Side-chain changes in a nanobody modelled against the glucose-specific EIIA component

The binder covers a largely hydrophobic surface of its target, the glucose-specific EIIA component of the bacterial phosphotransferase system, taking in the N-terminal strand, the C-terminal strand and neighbouring loops. All structures and binding effects here are computed estimates, and experiments would have to confirm them.

Target sequence: MSETLILKAPVSGVVYPLERVPDPVFAQKLVGDGLSVDPTDSCLRAPCAGEVIHVHPASHALTLRTAEGVEVLMHIGIDTVSMKGAGFTPRVKAGDRVETGAPLIDFDLDAVATQAKSLLTQIIITSL

Starting nanobody: QVQLQESGGGLVQAGGSLRLSCAASGGTFSNYNAGWFRQAPGKEREFVAASKKSGGSTYYADSVRGRFTISRDNAKNTVYLEMNSLKPEDTAVYYCAAVRISPDSEFYIELKFFWGQGTQVTVSS

Predicted starting complex, target first:
């Protein structure tokens, strides 16, 4: 039995190789494989259908579980936990079901660009 | 296309151990990421353990870390899940998967799954 799952980039922008992200946890794939995007918009959107299983208390990161059981981490920016939720507005909560493209987190792109180490936004498969 | 067959499931008492096997045919497991997933009645399928194709990195769900071990035997084209200190909440159908991840091209990542048929594990209290 075979099937295909497509994970779309969760923000508009320019795809960036994960290995070049300025955080060794992401660049060395310690959390998992994936890609990064240098965003041109300010809304993190669902890469696929699934269930939101965790929204970080600082609202900069979210984990989605797909029907196949795959866990996908989306992490806006680098060192954005240090903003303590400023500039991030979750549109969903744990337990919510979403379709591809559904808004997940609105973020203040200018605030992240000014205050965080990087805008580079990761989509990571944490379970494979 | 690769085809997977699980074996080794069964009934076991809490605290006991089982070893699941996943044999591949029609393809070579070393060309794929390997995964174990499980689904309990009334619940969604959840990740259990994974072994990356490239270098033997392993990953575990928090609920099984320290108790379960995934391993590969490339000579037998087989992936294993050794389950120790089993609990009633481990009761589920366990599915083996071979997964190709293609983070190629524009703005998407493609995961292609080849699933086994599943093997039942029941842990009695």
């Amino acid at each position: 039995m075979s099937e295909t799952l497509i994970l779309k980039a969760p923000v508009s922008g320019v795809v960036y190789p994960l290995e070049r992200v300025p955080d060794p946890v992401f660049a060395q794939k310690l959390v998992g494989d994936g890609l990064s995007v240098d965003p041109t918009d300010s809304c993190l959107r669902a890469p696929c259908a699934g269930e939101v299983i965790h929204v970080h208390p600082a609202s900069h990161a979210l984990t989605l579980r797909t029907a196949e059981g795959v866990e996908v981490l989306m992490h806006i920016g680098i060192d954005t936990v240090s903003m303590k939720g400023a500039g991030f507005t979750p549109r969903v909560k744990a337990g919510d079901r979403v379709e591809t493209g559904a808004p997940l987190i609105d973020f203040d792109l200018d605030a992240v660009a000014t205050q965080a180490k990087s805008l580079l936004t990761q989509i990571i498969i944490t379970s494979l | 296309q690769v085809q997977l067959q699980e074996s080794g499931g069964g009934l076991v008492q809490a605290g006991g151990s089982l070893r699941l096997s996943c044999a591949a045919s029609g393809g070579t497991f070393s060309n794929y990421n390997a995964g174990w997933f499980r689904q309990a009645p009334g619940k969604e399928r959840e990740f259990v353990a994974a072994s990356k194709k490239s270098g033997g990195s392993t990953y575990y769900a928090d609920s099984v870390r320290g108790r379960f071990t995934i391993s590969r035997d490339n000579a037998k084209n087989t992936v294993y899940l050794e389950m120790n200190s089993l609990k009633p909440e481990d009761t589920a159908v366990y599915y083996c998967a071979a997964v190709r991840i293609s983070p190629d091209s524009e703005f998407y990542i493609e995961l292609k799954f080849f699933w086994g048929q599943g093997t039942q594990v029941t842990v009695s209290s």

Numbering is sequential along each chain rather than by an antibody scheme. At the start, the binder's CDR3 runs beside the target's first strand, with backbone hydrogen bonds from binder residues 107, 109, 111, 113 and 115 to target Ala9, Leu7, Leu5, Glu3 and Met1, respectively. All swaps are in the binder, and each variant is compared with the baseline, the best design up to that point.

The first variant is Y59S/F107Y/L111S/F114I. In CDR2, Tyr59 grazes target Leu30 and Thr126. In CDR3, Phe107 rests on target Ala9, Gly13 and Val15, Leu111 on Leu7, Val70 and Ile125, and Phe114 on Ser2. The combination is predicted to be severely damaging, and no reliable pose emerges. Losing the hydrophobic Leu111 side chain is a plausible cause, though no swap is isolated.

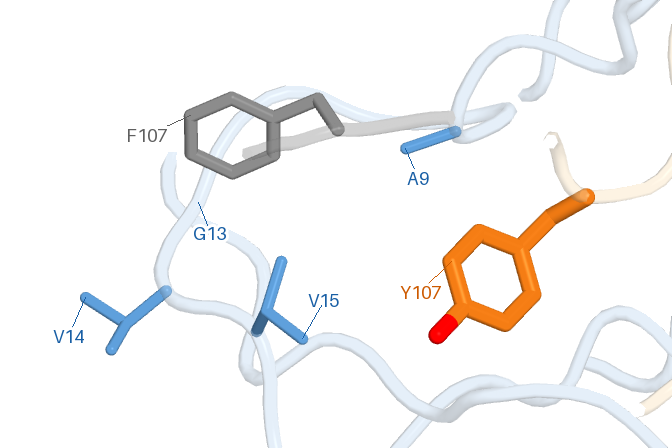
F107Y is overlaid on the earlier pose near target Ala9, Gly13 and Val15, with the old side chain gray, the new one orange and target residues blue. In every panel, a dashed line is a polar contact in that particular model; some don't hold up in repeat predictions, and the text doesn't count them.

Y108D/F113H replaces CDR3 rings that contact target Ile6 (Tyr108) and Glu3, Leu5, Glu68, Val70 and Leu128 (Phe113). It is expected to hurt greatly, leaving the binder's placement uncertain. More polar side chains probably suit these partly hydrophobic neighbours poorly.

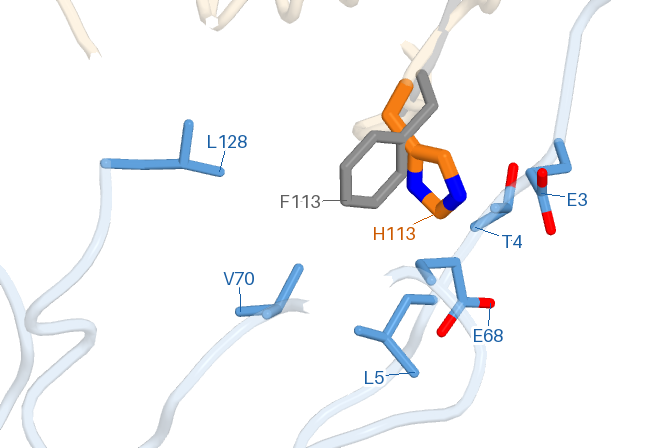
F113H is overlaid on the earlier pose among target Glu3, Leu5, Val70 and Leu128.

K52R/G55N alters CDR2, where Lys52 lies against target Leu128 and hydrogen-bonds to its backbone, while Gly55 has no lasting contact. The pair is predicted to be advantageous and becomes the baseline. Arg52 additionally bonds to the target Thr126 backbone, and Asn55 brushes Lys29 and Leu30. Arginine's branched hydrogen-bond donor may help bridge backbone sites, although either swap could contribute.

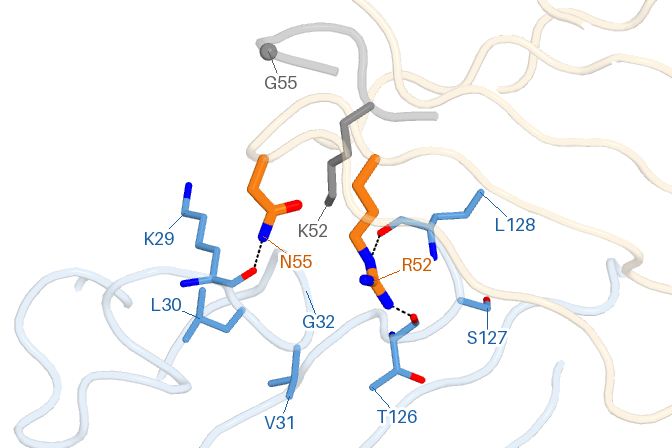
K52R/G55N is shown with target Lys29, Leu30, Thr126 and Leu128.

I101F/E106V/E110M/K112G lies wholly in CDR3. Ile101 contacts target Asp33 and Ile125, Glu110 contacts Thr4 and Ile6, and Glu106 and Lys112 merely skim Val15 and residues 2–4, respectively. This variant is far inferior by the score and has no dependable pose. Crowding at 101 or a more flexible strand at 112 might be responsible.

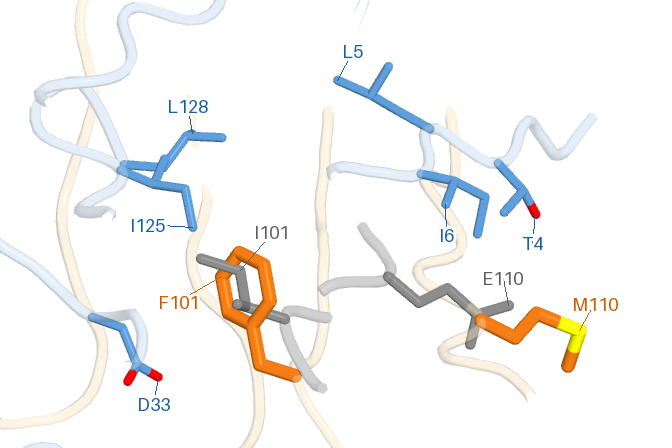
I101F/E110M is overlaid on the earlier pose near target Thr4, Ile6, Asp33 and Ile125.

F113Y adds a hydroxyl to the ring now touching target Glu3, Leu5, Glu68 and Val70. The variant is predicted to bind much more weakly. Tyr113 keeps its backbone bond but packs only against Val70, suggesting that this site accommodates a polar tip badly.

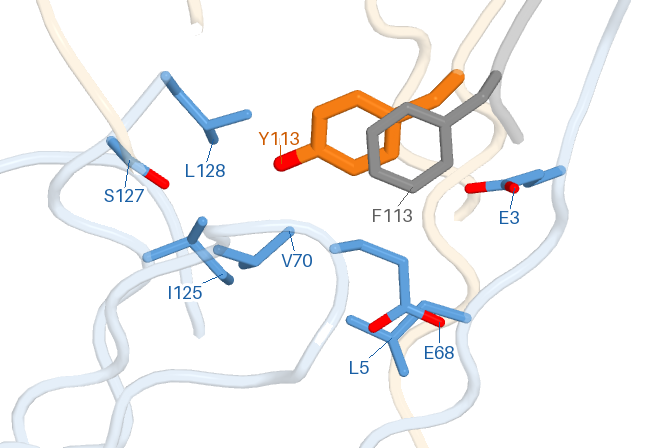
F113Y is shown among target Glu3, Leu5, Glu68 and Val70.

D104N removes a charge from a CDR3 residue without steady target contact. The swap is expected to help and is carried forward. Asn104 lightly touches target Val15 and Leu35, and binder Arg52 gains a bond to the target Val31 backbone. A neutral amide may sit more easily beside that nonpolar patch.

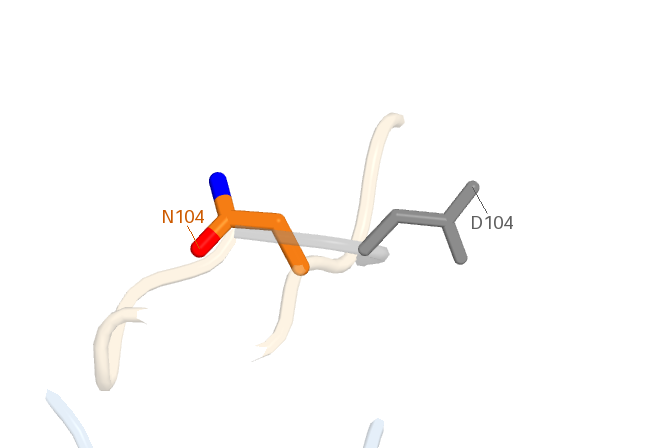
D104N is shown with no target residue near enough to draw.

In N33H/E110D/L111F/F114T, Asn33 of CDR1 starts at the edge of target Leu128, Glu110 on Thr4 and Ile6, Leu111 on Leu5, Leu7, Val70 and Ile125, and Phe114 on Ser2. The result is markedly inferior by the score. The pose shifts, His33 bonds to target Asp33, and Asp110 and Thr114 retain only faint contact. Phe111 pairs with the backbone of target Leu7 instead of Leu5, so the strand appears to slip out of register.

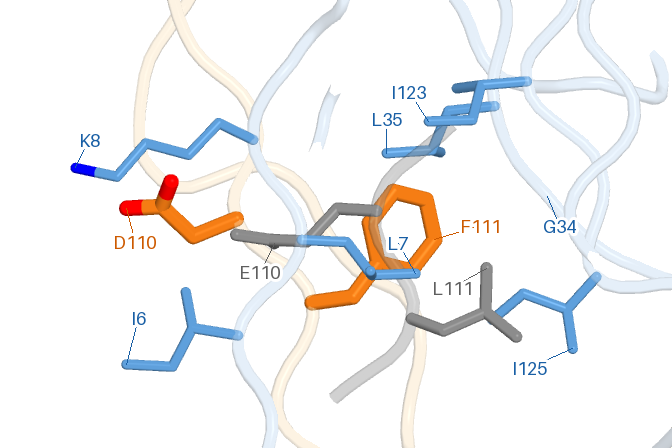
L111F/E110D is shown near target Ile6, Leu7 and Ile125, with the old binder laid onto the new pose.

N55M/I101V/I109V/K112L changes the peripheral Asn55 (near target residues 28–30) and Lys112 (near residues 2–4), together with Ile101, on target Asp33 and Ile125, and Ile109, on Gly34, Leu35, Ile123 and Ile125. These swaps are predicted to be damaging. Met55 and Leu112 stay peripheral, Val101 scarcely reaches its partners, and Val109 loses Gly34 and Ile123. The shorter valines probably leave gaps.

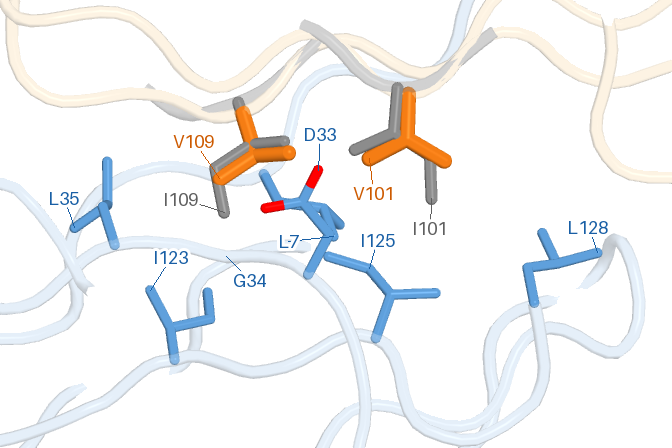
I109V/I101V is shown with target Asp33, Gly34, Leu35, Ile123 and Ile125.

E106I replaces a CDR3 glutamate that has no persistent partner on the target. Weaker binding is predicted. Ile106 has no such partner either, so the contacts do not explain the loss.

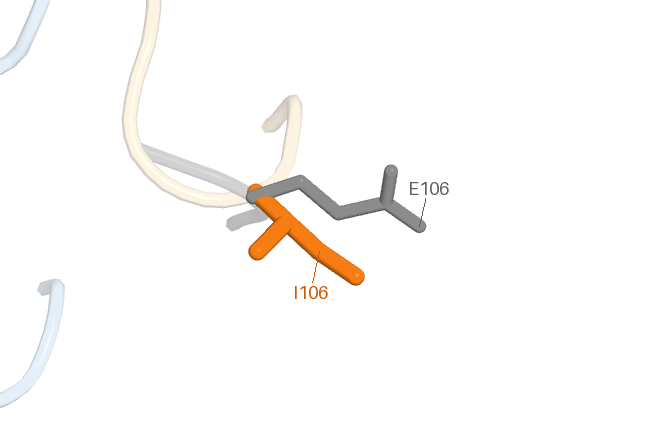
E106I is shown with no target residue within drawing range.

F113L substitutes an aliphatic side chain for the ring against target Glu3, Leu5 and Val70. It is expected to hurt. Leu113 preserves the backbone bond but none of the packing, which suggests that hydrophobicity without the ring's reach is insufficient.

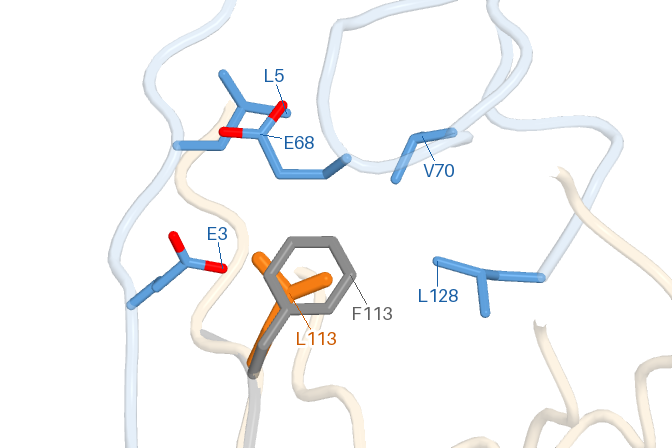
F113L is shown near target Glu3, Leu5 and Val70.

N33D/P103W/S105Y/F107G mainly remodels CDR3. Asn33 grazes target Leu128, Pro103 contacts Gly34 and Leu35, Ser105 skims Val15, and Phe107 covers Ala9 and residues 13–15. The variant is predicted to bind more tightly and becomes the baseline. Trp103 lies across target Val15, Pro17 and Leu35, Tyr105 also meets Val15, Gly107 keeps the Ala9 backbone bond, and Asp33 remains marginal. Binder Ser54 gains a bond to the target Lys29 backbone. Removing one ring may make room for the new ones, but their separate contributions are unknown.

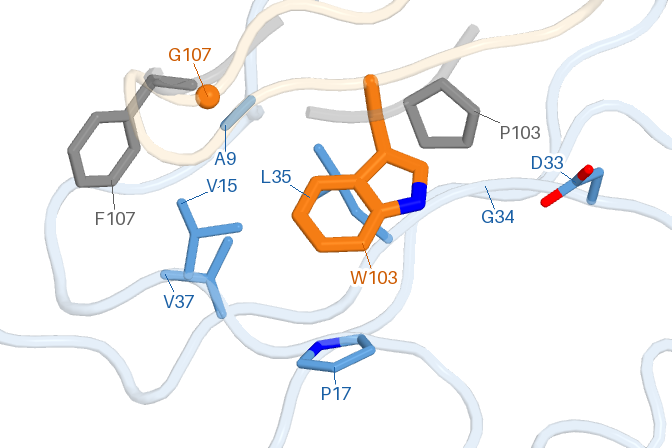
F107G/P103W is shown with target Ala9, Val15, Pro17 and Leu35.

I109Y enlarges the side chain seated on target Gly34, Leu35 and Ile123. This is predicted to be highly damaging. Tyr109 adds hydrogen bonds to the Gly34 and Leu35 backbone and contacts Leu7 and Ile125, but loses Ile123, while binder Arg52 and Ser54 lose contacts with target Val31 and Lys29. The ring may be too bulky to fit without disturbing the rest of the interface.

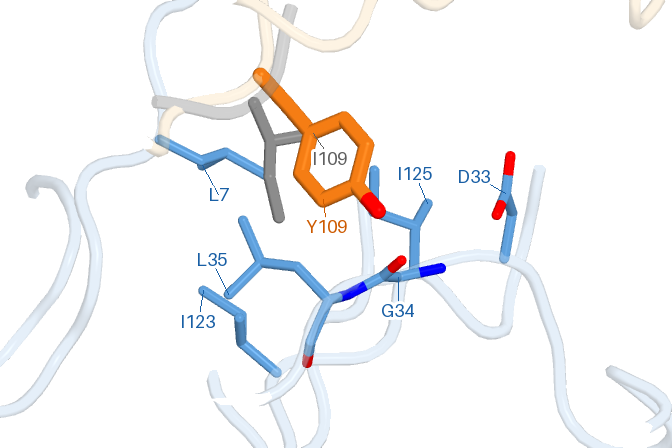
I109Y is shown among target Leu7, Gly34, Leu35 and Ile123.

R52N/L111F changes Arg52, which touches target Val31 and bonds to the Thr126 backbone, and Leu111, which rests on Leu5, Val70 and Ile125. Much weaker binding is predicted. Asn52 loses the Thr126 bond, Phe111 loses its backbone bond to Leu5, and the shifted pose brings binder Asp33 near the like-charged target Asp33. Both variants containing Phe111 shift, hinting that its bulk disrupts strand pairing.

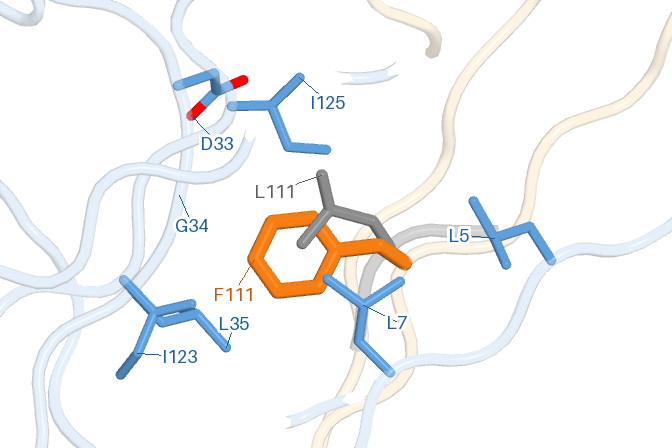
L111F is shown near target Leu5, Leu7, Ile123 and Ile125, with the old binder laid onto the new pose.

S54W/F113L replaces the CDR2 serine bonded to the target Lys29 backbone and the phenylalanine against target Glu3. The pair is expected to hurt substantially. Trp54 spreads over target Gln28, Lys29 and Leu30 without that bond, and Leu113 again loses its packing. F113L is unfavorable alone on an earlier baseline, so tryptophan's share of the loss is uncertain.

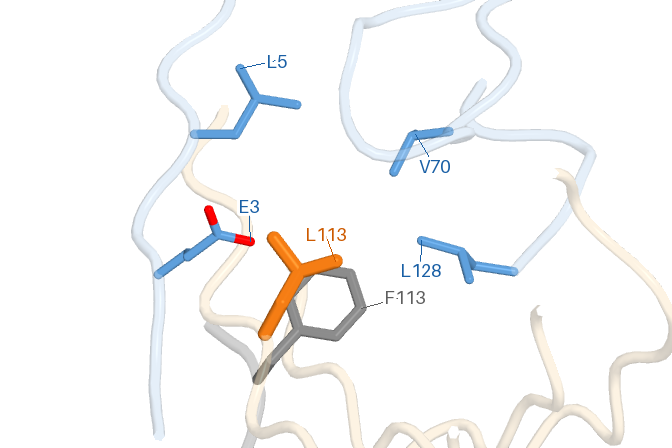
F113L is shown with target Glu3, Leu5, Val70 and Leu128.

In R52L/I101L/G107N/I109S, the original residues meet target Val31 and Thr126 (Arg52), Asp33 and Ile125 (Ile101), the Ala9 backbone (Gly107), and Gly34, Leu35 and Ile123 (Ile109). By the score, it is far inferior. Leu52 cannot donate the Thr126 bond, Leu101 trades Ile125 for Gly34, and Asn107 and Ser109 make only backbone bonds. A new salt bridge from binder Lys53 to target Asp33 apparently cannot offset the losses.

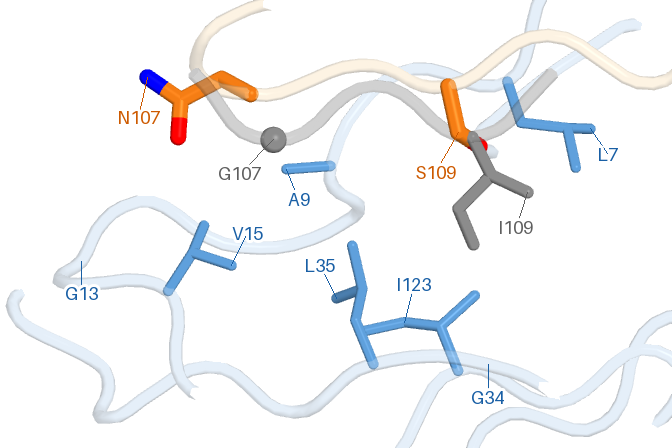
I109S/G107N is shown near target Leu7, Ala9, Leu35 and Ile123.

V99G removes a CDR3 side chain that rests against target Leu128. It is predicted to be damaging. Gly99 hardly reaches Leu128, and framework Phe47 of the binder also loses it. Valine probably helps cradle the target's terminal leucine and may stiffen the loop.

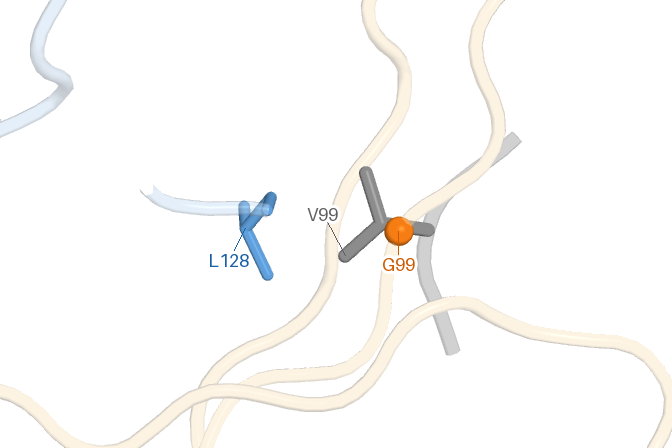
V99G is shown beside target Leu128.

G107R/Y108F/L111T/F114Y affects Gly107, backbone-bonded to target Ala9, Tyr108 on Lys8, Leu111 on Leu5, Val70 and Ile125, and Phe114 on Ser2. A large drop in binding is predicted. Arg107 meets target Ile6 and loses the Ala9 bond, Phe108 packs broadly around Leu7, Val15 and Leu35, Thr111 keeps only its backbone bond, and Tyr114 stays on Ser2. The loop seems to rearrange, with new packing that fails to make up for the lost anchors.

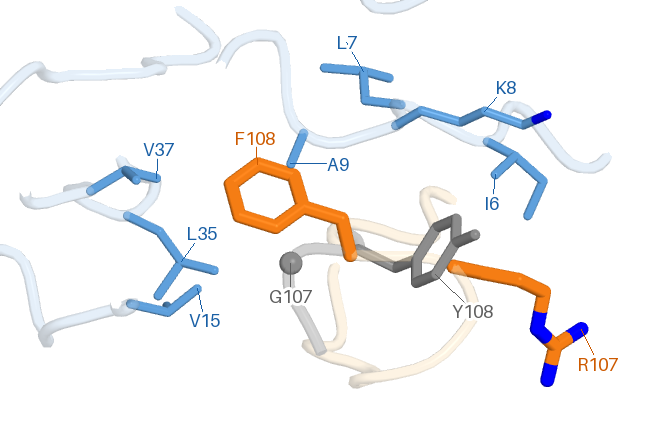
Y108F/G107R is shown with target Ile6, Leu7, Ala9, Val15 and Leu35.

The best design overall carries N33D/K52R/G55N/P103W/D104N/S105Y/F107G. It is predicted to bind much more tightly than the starting nanobody, and its interface is modelled with confidence.

Final nanobody: QVQLQESGGGLVQAGGSLRLSCAASGGTFSNYDAGWFRQAPGKEREFVAASRKSNGSTYYADSVRGRFTISRDNAKNTVYLEMNSLKPEDTAVYYCAAVRISWNYEGYIELKFFWGQGTQVTVSS

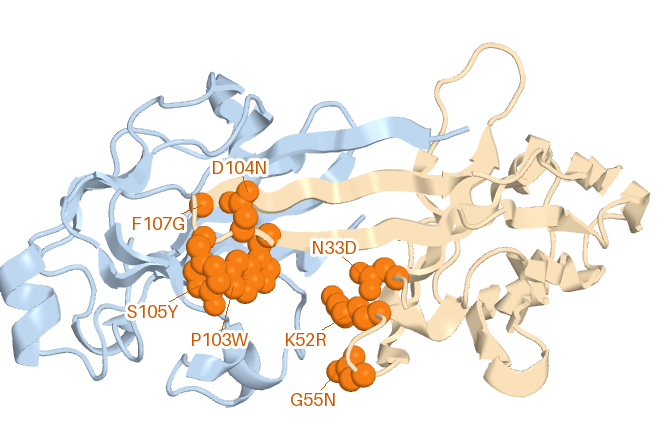
The whole final complex shows the target in pale blue, the binder in pale orange and the side chains that differ from the start as orange spheres.

The predictions favor a CDR3 that pairs in register with target residues 1–9 and presents closely fitting nonpolar side chains: Ile109 against target Leu35 and Ile123, Leu111 against Leu5, Val70 and Ile125, and an unmodified Phe113 ring beside Glu3. They also favor binder Val99 against target Leu128 and, from combined swaps only, Ile101 against Ile125 and aromatic residues at binder 103 and 105 over target Val15, accompanied by Gly107. Neutral Asn104 is preferred to aspartate, and CDR2 appears best served by hydrogen-bond donors, Arg52 and Ser54, facing the target backbone. The changes to avoid are larger, smaller or more polar side chains at binder 109, 111 and 113, glycine at 99, and isoleucine in place of Glu106, even where the altered design makes new contacts.